A nanobody against a bacterial ADP-ribose pyrophosphatase

The nanobody covers a largely acidic surface of this enzyme, where a glutamate-rich helix lies beside a loop bearing a methionine, a proline and several charged side chains. The structures and binding outcomes that follow are model predictions, and none comes from an experiment.

Target sequence: MSVVVGVGVIIVNEKGEVLLGKRCGKHAPYWSIFGGHVDPGETFEQCAIREIEEEIGITIPTPEVIGISNNLQTYQLEGKHTVSICMIAQYQGGEPKLMEPDKCSELRWCSPDDLPEPHFEASRNSIALWKSKRFYQP

Starting nanobody: EVQLVESGGGLVQAGGSLGLSCSASGLTSSIRAIGWYRQAPGKQREFVARIFKDGATIYADTVKGRFTISRDNAKNTVYLQMNSLKPEDTAVYYCSSKDEDDRRYWGQGTLVTVSS

The two are predicted to dock like this:
Amino acid sequence: MSVVVGVGVIIVNEKGEVLLGKRCGKHAPYWSIFGGHVDPGETFEQCAIREIEEEIGITIPTPEVIGISNNLQTYQLEGKHTVSICMIAQYQGGEPKLMEPDKCSELRWCSPDDLPEPHFEASRNSIALWKSKRFYQP
Amino acid sequence: EVQLVESGGGLVQAGGSLGLSCSASGLTSSIRAIGWYRQAPGKQREFVARIFKDGATIYADTVKGRFTISRDNAKNTVYLQMNSLKPEDTAVYYCSSKDEDDRRYWGQGTLVTVSS
Repeated sequence: MSVVVGVGVIIVNEKGEVLLGKRCGKHAPYWSIFGGHVDPGETFEQCAIREIEEEIGITIPTPEVIGISNNLQTYQLEGKHTVSICMIAQYQGGEPKLMEPDKCSELRWCSPDDLPEPHFEASRNSIALWKSKRFYQP
Repeated sequence: EVQLVESGGGLVQAGGSLGLSCSASGLTSSIRAIGWYRQAPGKQREFVARIFKDGATIYADTVKGRFTISRDNAKNTVYLQMNSLKPEDTAVYYCSSKDEDDRRYWGQGTLVTVSS
């Protein structure tokens, strides 16, 4: 059992909306931003670009790191401990698509001030850090 | 926990075909999706194709219609049939899997060179 590092990517459009996915299967029906685990030797930016392409089929500009979320509630509920590097990127085009339909059944642009529920801890924390300009969520 | 071994790479002329295979071993029942990525020299690794447990497939737009991913469950092997190859398809091709916990595993890669 190990602690894993992942990225969570806030993709924001010109209206200030964020791209969310509705999980299906194991984490249904939670809403979340997209992301994934960092591979050995990979930068956080490389991971984010790779995961966004493979999960929703678009290319993002190099994202910025905005914070860290420790995700301890998820650990207590699931026995998995993933530390999130919270990142943000501007949406620049391309049609978002469900590239992992076994994990995600819906894509939606949502106001960060009115998130759909239920919402995944790491995703909620990432968005909260962005909105409050705080760096760390224990 | 999962080990992936690619084979089938080599030199092929533009317009030609090549088949790659990826043999999976270890805790293979935990694999949620398995597929192919590629990395050309000096470029970022990019998604190529993926097959899911239920047999559904997804392709990158750059290969759609030319490449076909398939699977033989009895052999724990995933195949990538590459047709109508272009010099732009030259890359190291990596097999990759994600398990039910989204842990990712990579093979070591196999080189495909498409000559003009």

Both chains are numbered sequentially, without an antibody numbering scheme. The target's helix presents E51, E53, E54 and E55, and its loop runs from K97 to K103. Substitutions are always in the nanobody, and each round builds on the parent, the best design up to that point.

1. R50Y+E100R+R103K changes CDR2 and CDR3. Nanobody R50 hydrogen-bonds to the backbone of target E54 and M99, while nanobody E100 grazes target K26 and nanobody R103 has no steady partner. As a result, much predicted affinity is lost. No reliable binding pose emerges. Tyrosine probably cannot reproduce arginine's backbone hydrogen bonds, though the other substitutions may contribute.

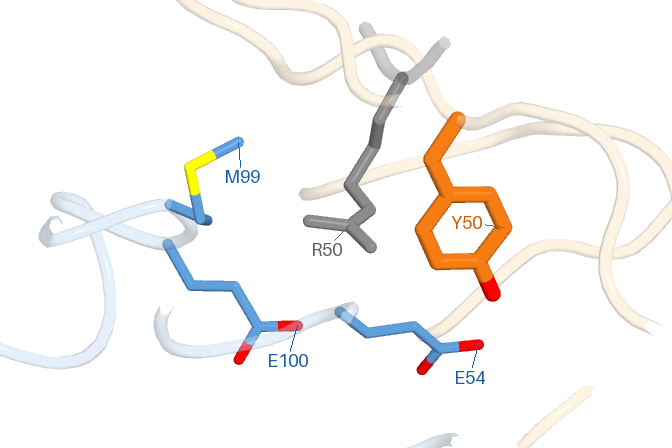
R50Y near target E54, M99 and E100, with the old side chain gray, the new one orange and target residues blue. The close-ups each come from a single predicted structure, whose polar contacts are dashed; some don't hold up in repeat predictions, and the text doesn't count them.

2. F52T+I58P+D102M alters the contacts with the target's loop. In CDR2, F52 rests on target E100, P101 and D102, and I58 on target M99; CDR3's D102 forms a salt bridge with target K103. In silico, affinity declines steeply relative to the parent. The model cannot place the variant with confidence, plausibly because nonpolar packing and a charge pair disappear together.

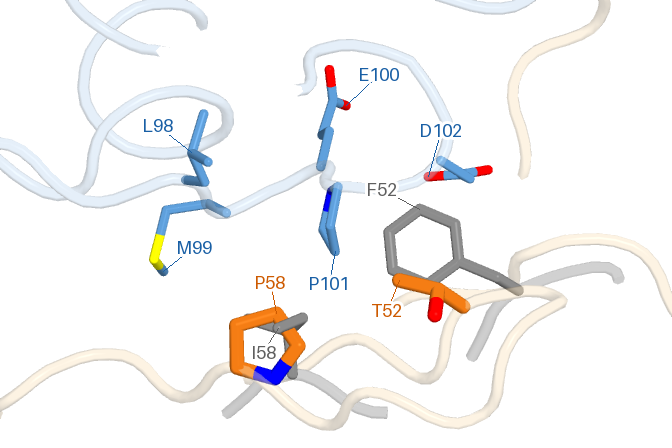
F52T and I58P near target L98 through D102.

3. D101N+D102K replaces the CDR3 aspartates that pair with target K26 and K103, respectively. One would expect this variant to bind far more weakly than the parent. Its pose is uncertain. The loop goes from negative to positive at these positions, which likely suits the facing lysines poorly.

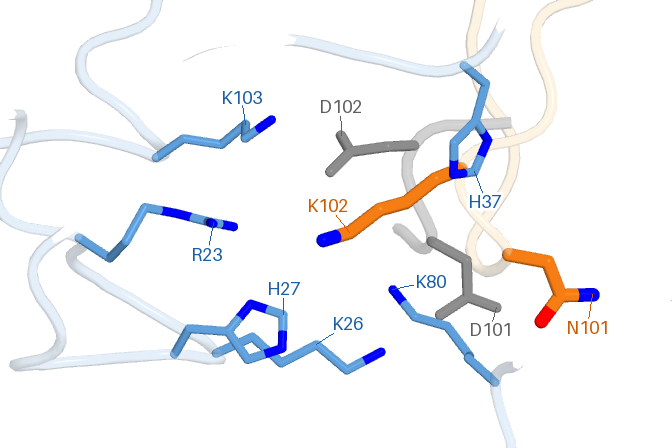
D101N and D102K, overlaid on the parent's pose, near target K26, K80 and K103.

4. R32F+I58L+E100D touches every CDR. Nanobody R32 forms salt bridges with target E100 and D102, nanobody I58 contacts target M99, and nanobody E100 brushes target K26. With these substitutions, predicted affinity falls sharply. No dependable complex is found. Phenylalanine's inability to pair with carboxylates is the likeliest cause, since the other changes are conservative.

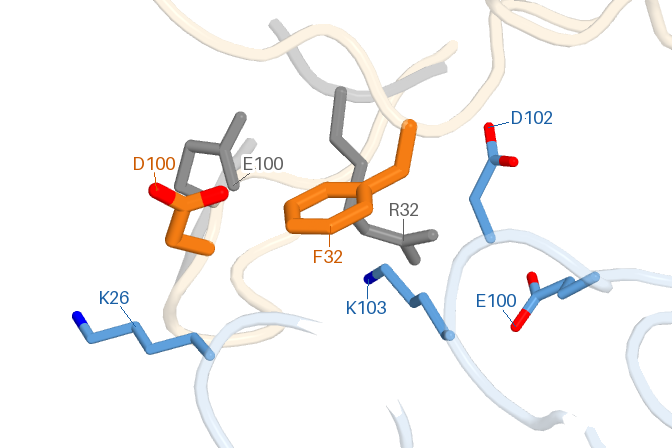
R32F and E100D near target K26, E100, D102 and K103.

5. R50Y+D101E+R103S replaces the arginine bonded to the backbone of target E54 and M99, the aspartate paired with target K26, and an arginine without steady contacts. Computed affinity declines relative to the parent. The pose is again unresolved. R50Y is shared with round 1, strengthening the suspicion against it without isolating it.

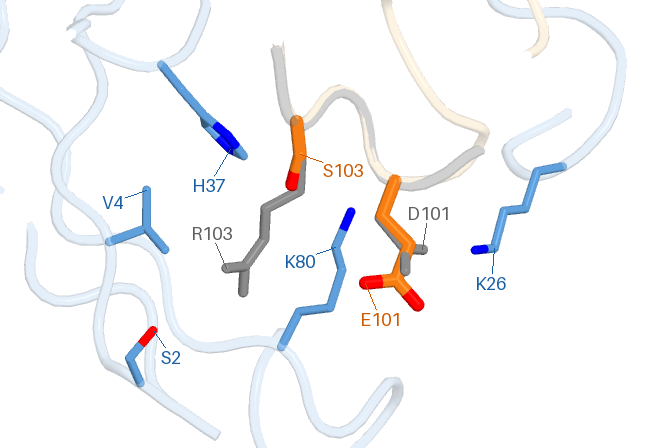
D101E and R103S, overlaid on the parent's pose, near target V4, K26, H37 and K80.

6. R32Y+D101N+R104H exchanges charged side chains for largely neutral ones. Nanobody R32 pairs with target E100 and D102, nanobody D101 with target K26, and nanobody R104 with target E51 and E54, despite lying near target R50. The variant is expected to bind much more weakly than the parent. No convincing arrangement appears, perhaps because salt bridges are removed across the whole interface.

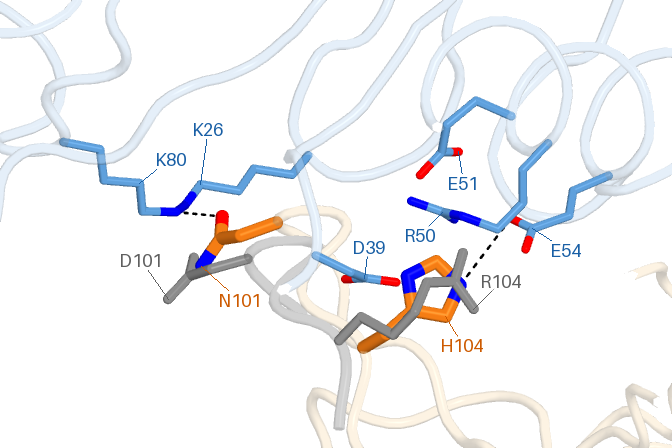
R104H and D101N near target K26, R50, E51 and E54.

7. D101N+R103F+R104Q stays within CDR3, where D101 pairs with target K26, R103 lacks a steady partner, and R104 pairs with target E51 and E54. As a result, predicted affinity is lost. Nanobody N101 hydrogen-bonds to target K26, F103 lies against target V4, and Q104 hydrogen-bonds to target R50. Framework Q44 loses its bond to the backbone of target Q46. The new neutral contacts may not repay the interactions given up.

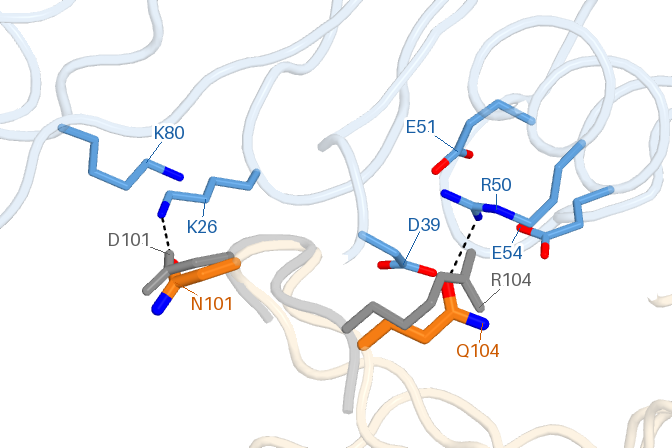
R104Q and D101N near target K26, D39, R50, E51 and E54.

8. E100D+R104W shortens the glutamate grazing target K26 and replaces the arginine paired with target E51 and E54. In silico, affinity drops far below the parent's. The model settles on no trustworthy pose. A bulky indole may fit badly among the helix's charged side chains, although E100D cannot be excluded.

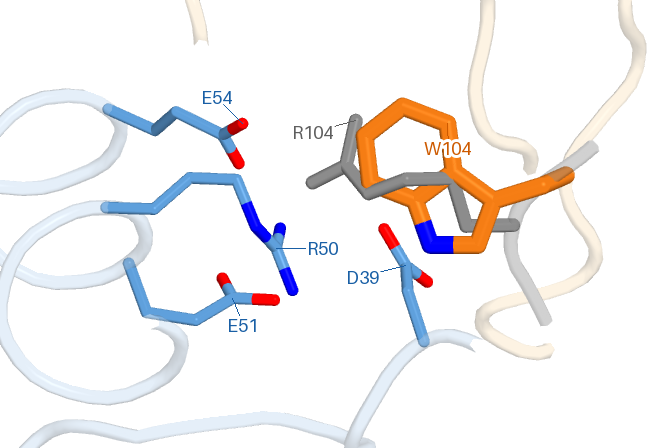
R104W near target D39, R50, E51 and E54.

9. R32K+D102M replaces the arginine paired with target E100 and D102 and the aspartate paired with target K103. One would expect weaker binding than the parent's. The docking is uncertain. Lysine keeps the charge but lacks arginine's broad hydrogen-bonding group, and methionine cannot form a salt bridge, so either could be responsible.

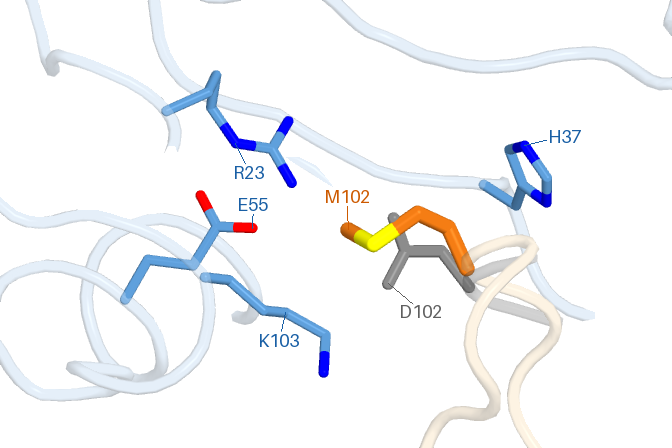
D102M near target R23, H37, E55 and K103.

10. A33Y+A56E+R103F changes one position in each CDR, none with a steady target contact. With these substitutions, predicted affinity is gained, and the variant becomes the parent. Nanobody Y33 packs against target E100 and hydrogen-bonds to it, F103 meets target V4 and H37, and E56 only skims target P101. Nanobody R104 loses its bridge to target E51, and nanobody D102 its packing against target K103. The aromatic rings probably add useful contact surface, but their shares cannot be separated.

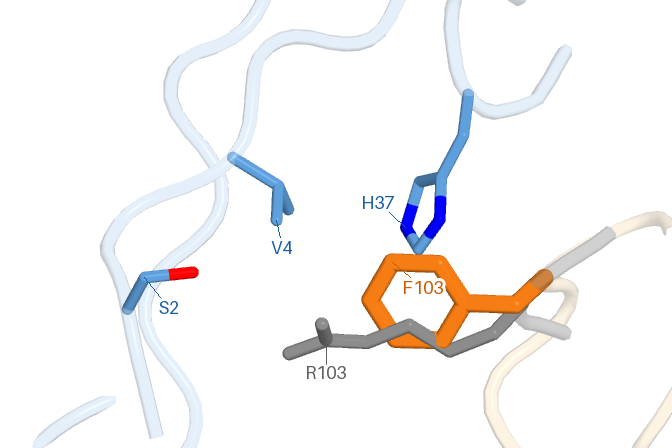
R103F near target S2, V4 and H37.

11. Y33E+F103W+R104K replaces the tyrosine bonded to target E100, the phenylalanine against target V4 and H37, and the arginine paired with target E54. Modelled affinity declines greatly relative to the parent. Nanobody E33 faces the like charge of target E100, W103 keeps only target V4, and K104 pairs with target D39 while remaining near target R50. Nanobody K98 also loses its bridges to target E51 and E55. Repulsion at position 33 and disturbed CDR3 pairing are plausible causes.

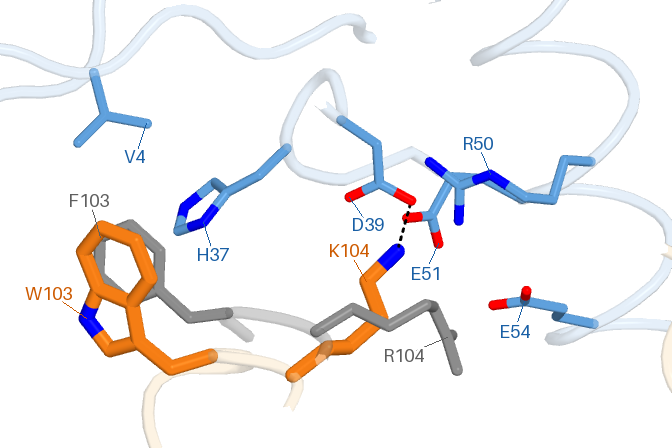
R104K and F103W near target V4, H37, D39, R50 and E54.

12. R32F+Y33K+I58M changes the arginine paired with target E100 and D102, the tyrosine on target E100, and the isoleucine on target M99. The variant is expected to bind far less tightly than the parent. No credible pose results. A positive charge at position 33 apparently does not make up for what is removed.

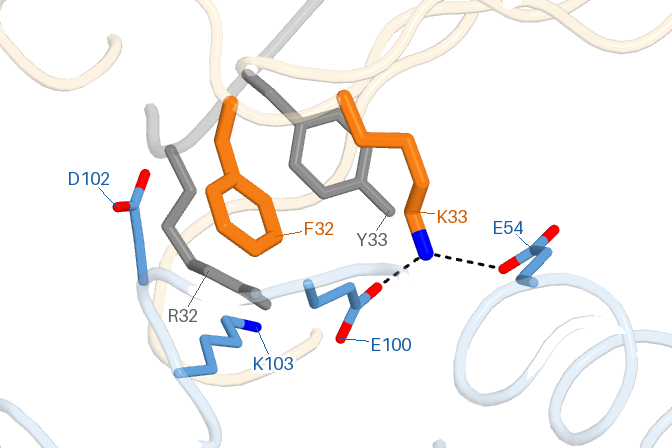
R32F and Y33K near target E54, E100, D102 and K103.

13. R32H+I58L again replaces the nanobody's partners for target E100, D102 and M99. As a result, much predicted affinity is lost, and the placement is unreliable. Histidine is shorter than arginine and mostly neutral. Every substitution at position 32 so far accompanies a loss, suggesting that arginine matters, though none is tested alone.

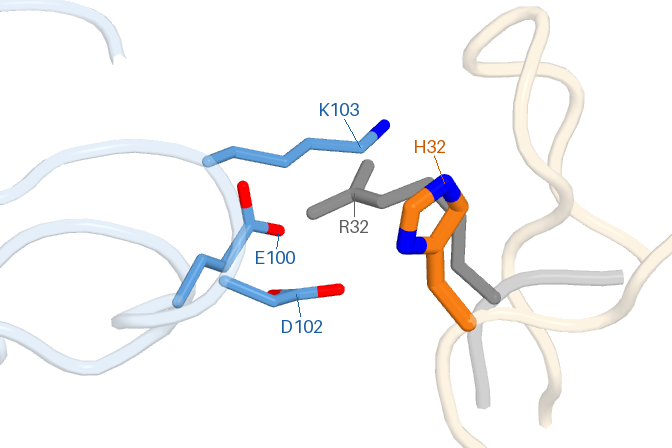
R32H near target E100, D102 and K103.

14. I34T+R104Q changes a CDR1 residue without steady target contact and the arginine paired with target E54 near target R50. In silico, affinity improves over the parent, and both substitutions are carried forward. Nanobody Q104 hydrogen-bonds to target E54, while T34 remains out of steady contact. Target E54 gains a hydrogen bond from nanobody Y33 and a salt bridge from nanobody R50, but loses its bridge to nanobody K98. Relief of repulsion from target R50 may help, as may an indirect effect of T34. R103F and R104Q both appeared in round 7, so that loss may reflect D101N or the different background.

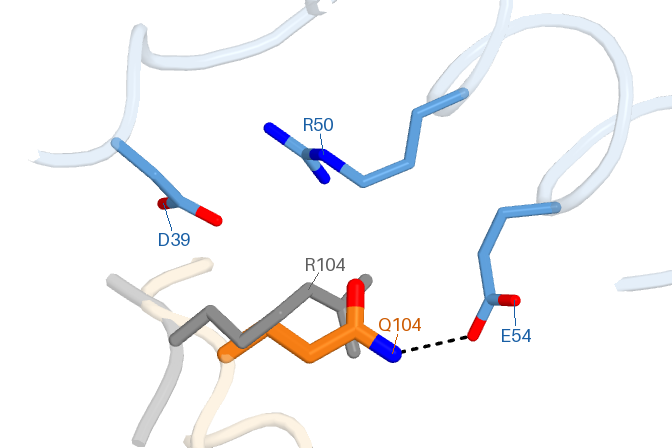
R104Q near target D39, R50 and E54.

15. I58K+F103N replaces the isoleucine on target M99 and the phenylalanine, which now only brushes target V4 and H37. One would expect much weaker binding than the parent's. The model finds no secure pose. A charged lysine probably suits the methionine poorly, and losing the ring may add to the cost.

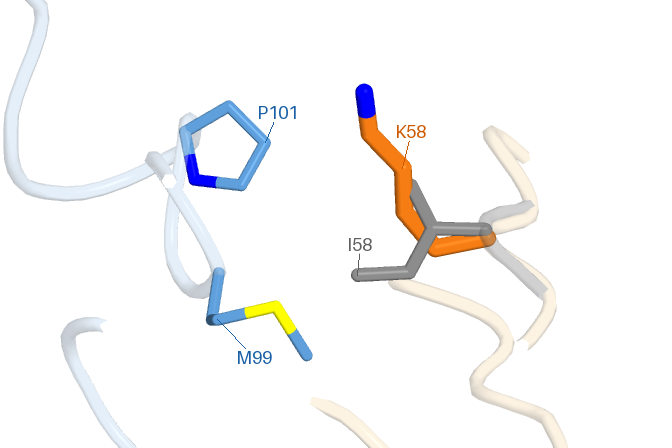
I58K, overlaid on the parent's pose, near target M99 and P101.

The best design overall comes from round 14 and carries A33Y+I34T+A56E+R103F+R104Q. It is predicted to bind far better than the starting nanobody, with moderate confidence in the modelled interface.

Final nanobody: EVQLVESGGGLVQAGGSLGLSCSASGLTSSIRYTGWYRQAPGKQREFVARIFKDGETIYADTVKGRFTISRDNAKNTVYLQMNSLKPEDTAVYYCSSKDEDDFQYWGQGTLVTVSS

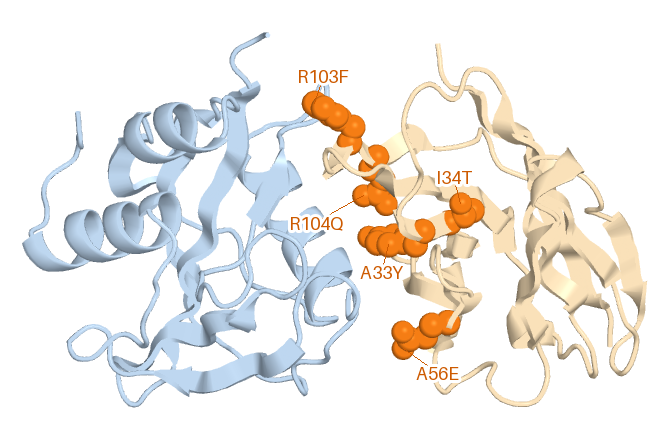
The final complex, with the target pale blue, the nanobody pale orange and side chains that differ from the start as orange spheres.

The predictions favor a binder that surrounds target E54 and E100 with positive charges and hydrogen-bond donors. On the nanobody, this means arginines at 32 and 50, lysine at 98, tyrosines at 33 and 37, and a neutral glutamine at 104. They also favor nonpolar nanobody F47, I58 and F52 over target M99 and P101, and acidic nanobody D61, D101 and D102 opposite target K97, K80 and K103. Phenylalanine at nanobody position 103 accompanies a gain, but its final contact is light, and the contacts do not establish a role for nanobody T34 or E56.

The changes to avoid in the nanobody appear to be replacing either arginine, removing the CDR3 aspartates, and placing an acid at 33, a bulky ring at 104, or proline or a charge at 58. Because every round combines substitutions, these preferences remain inferences about individual positions.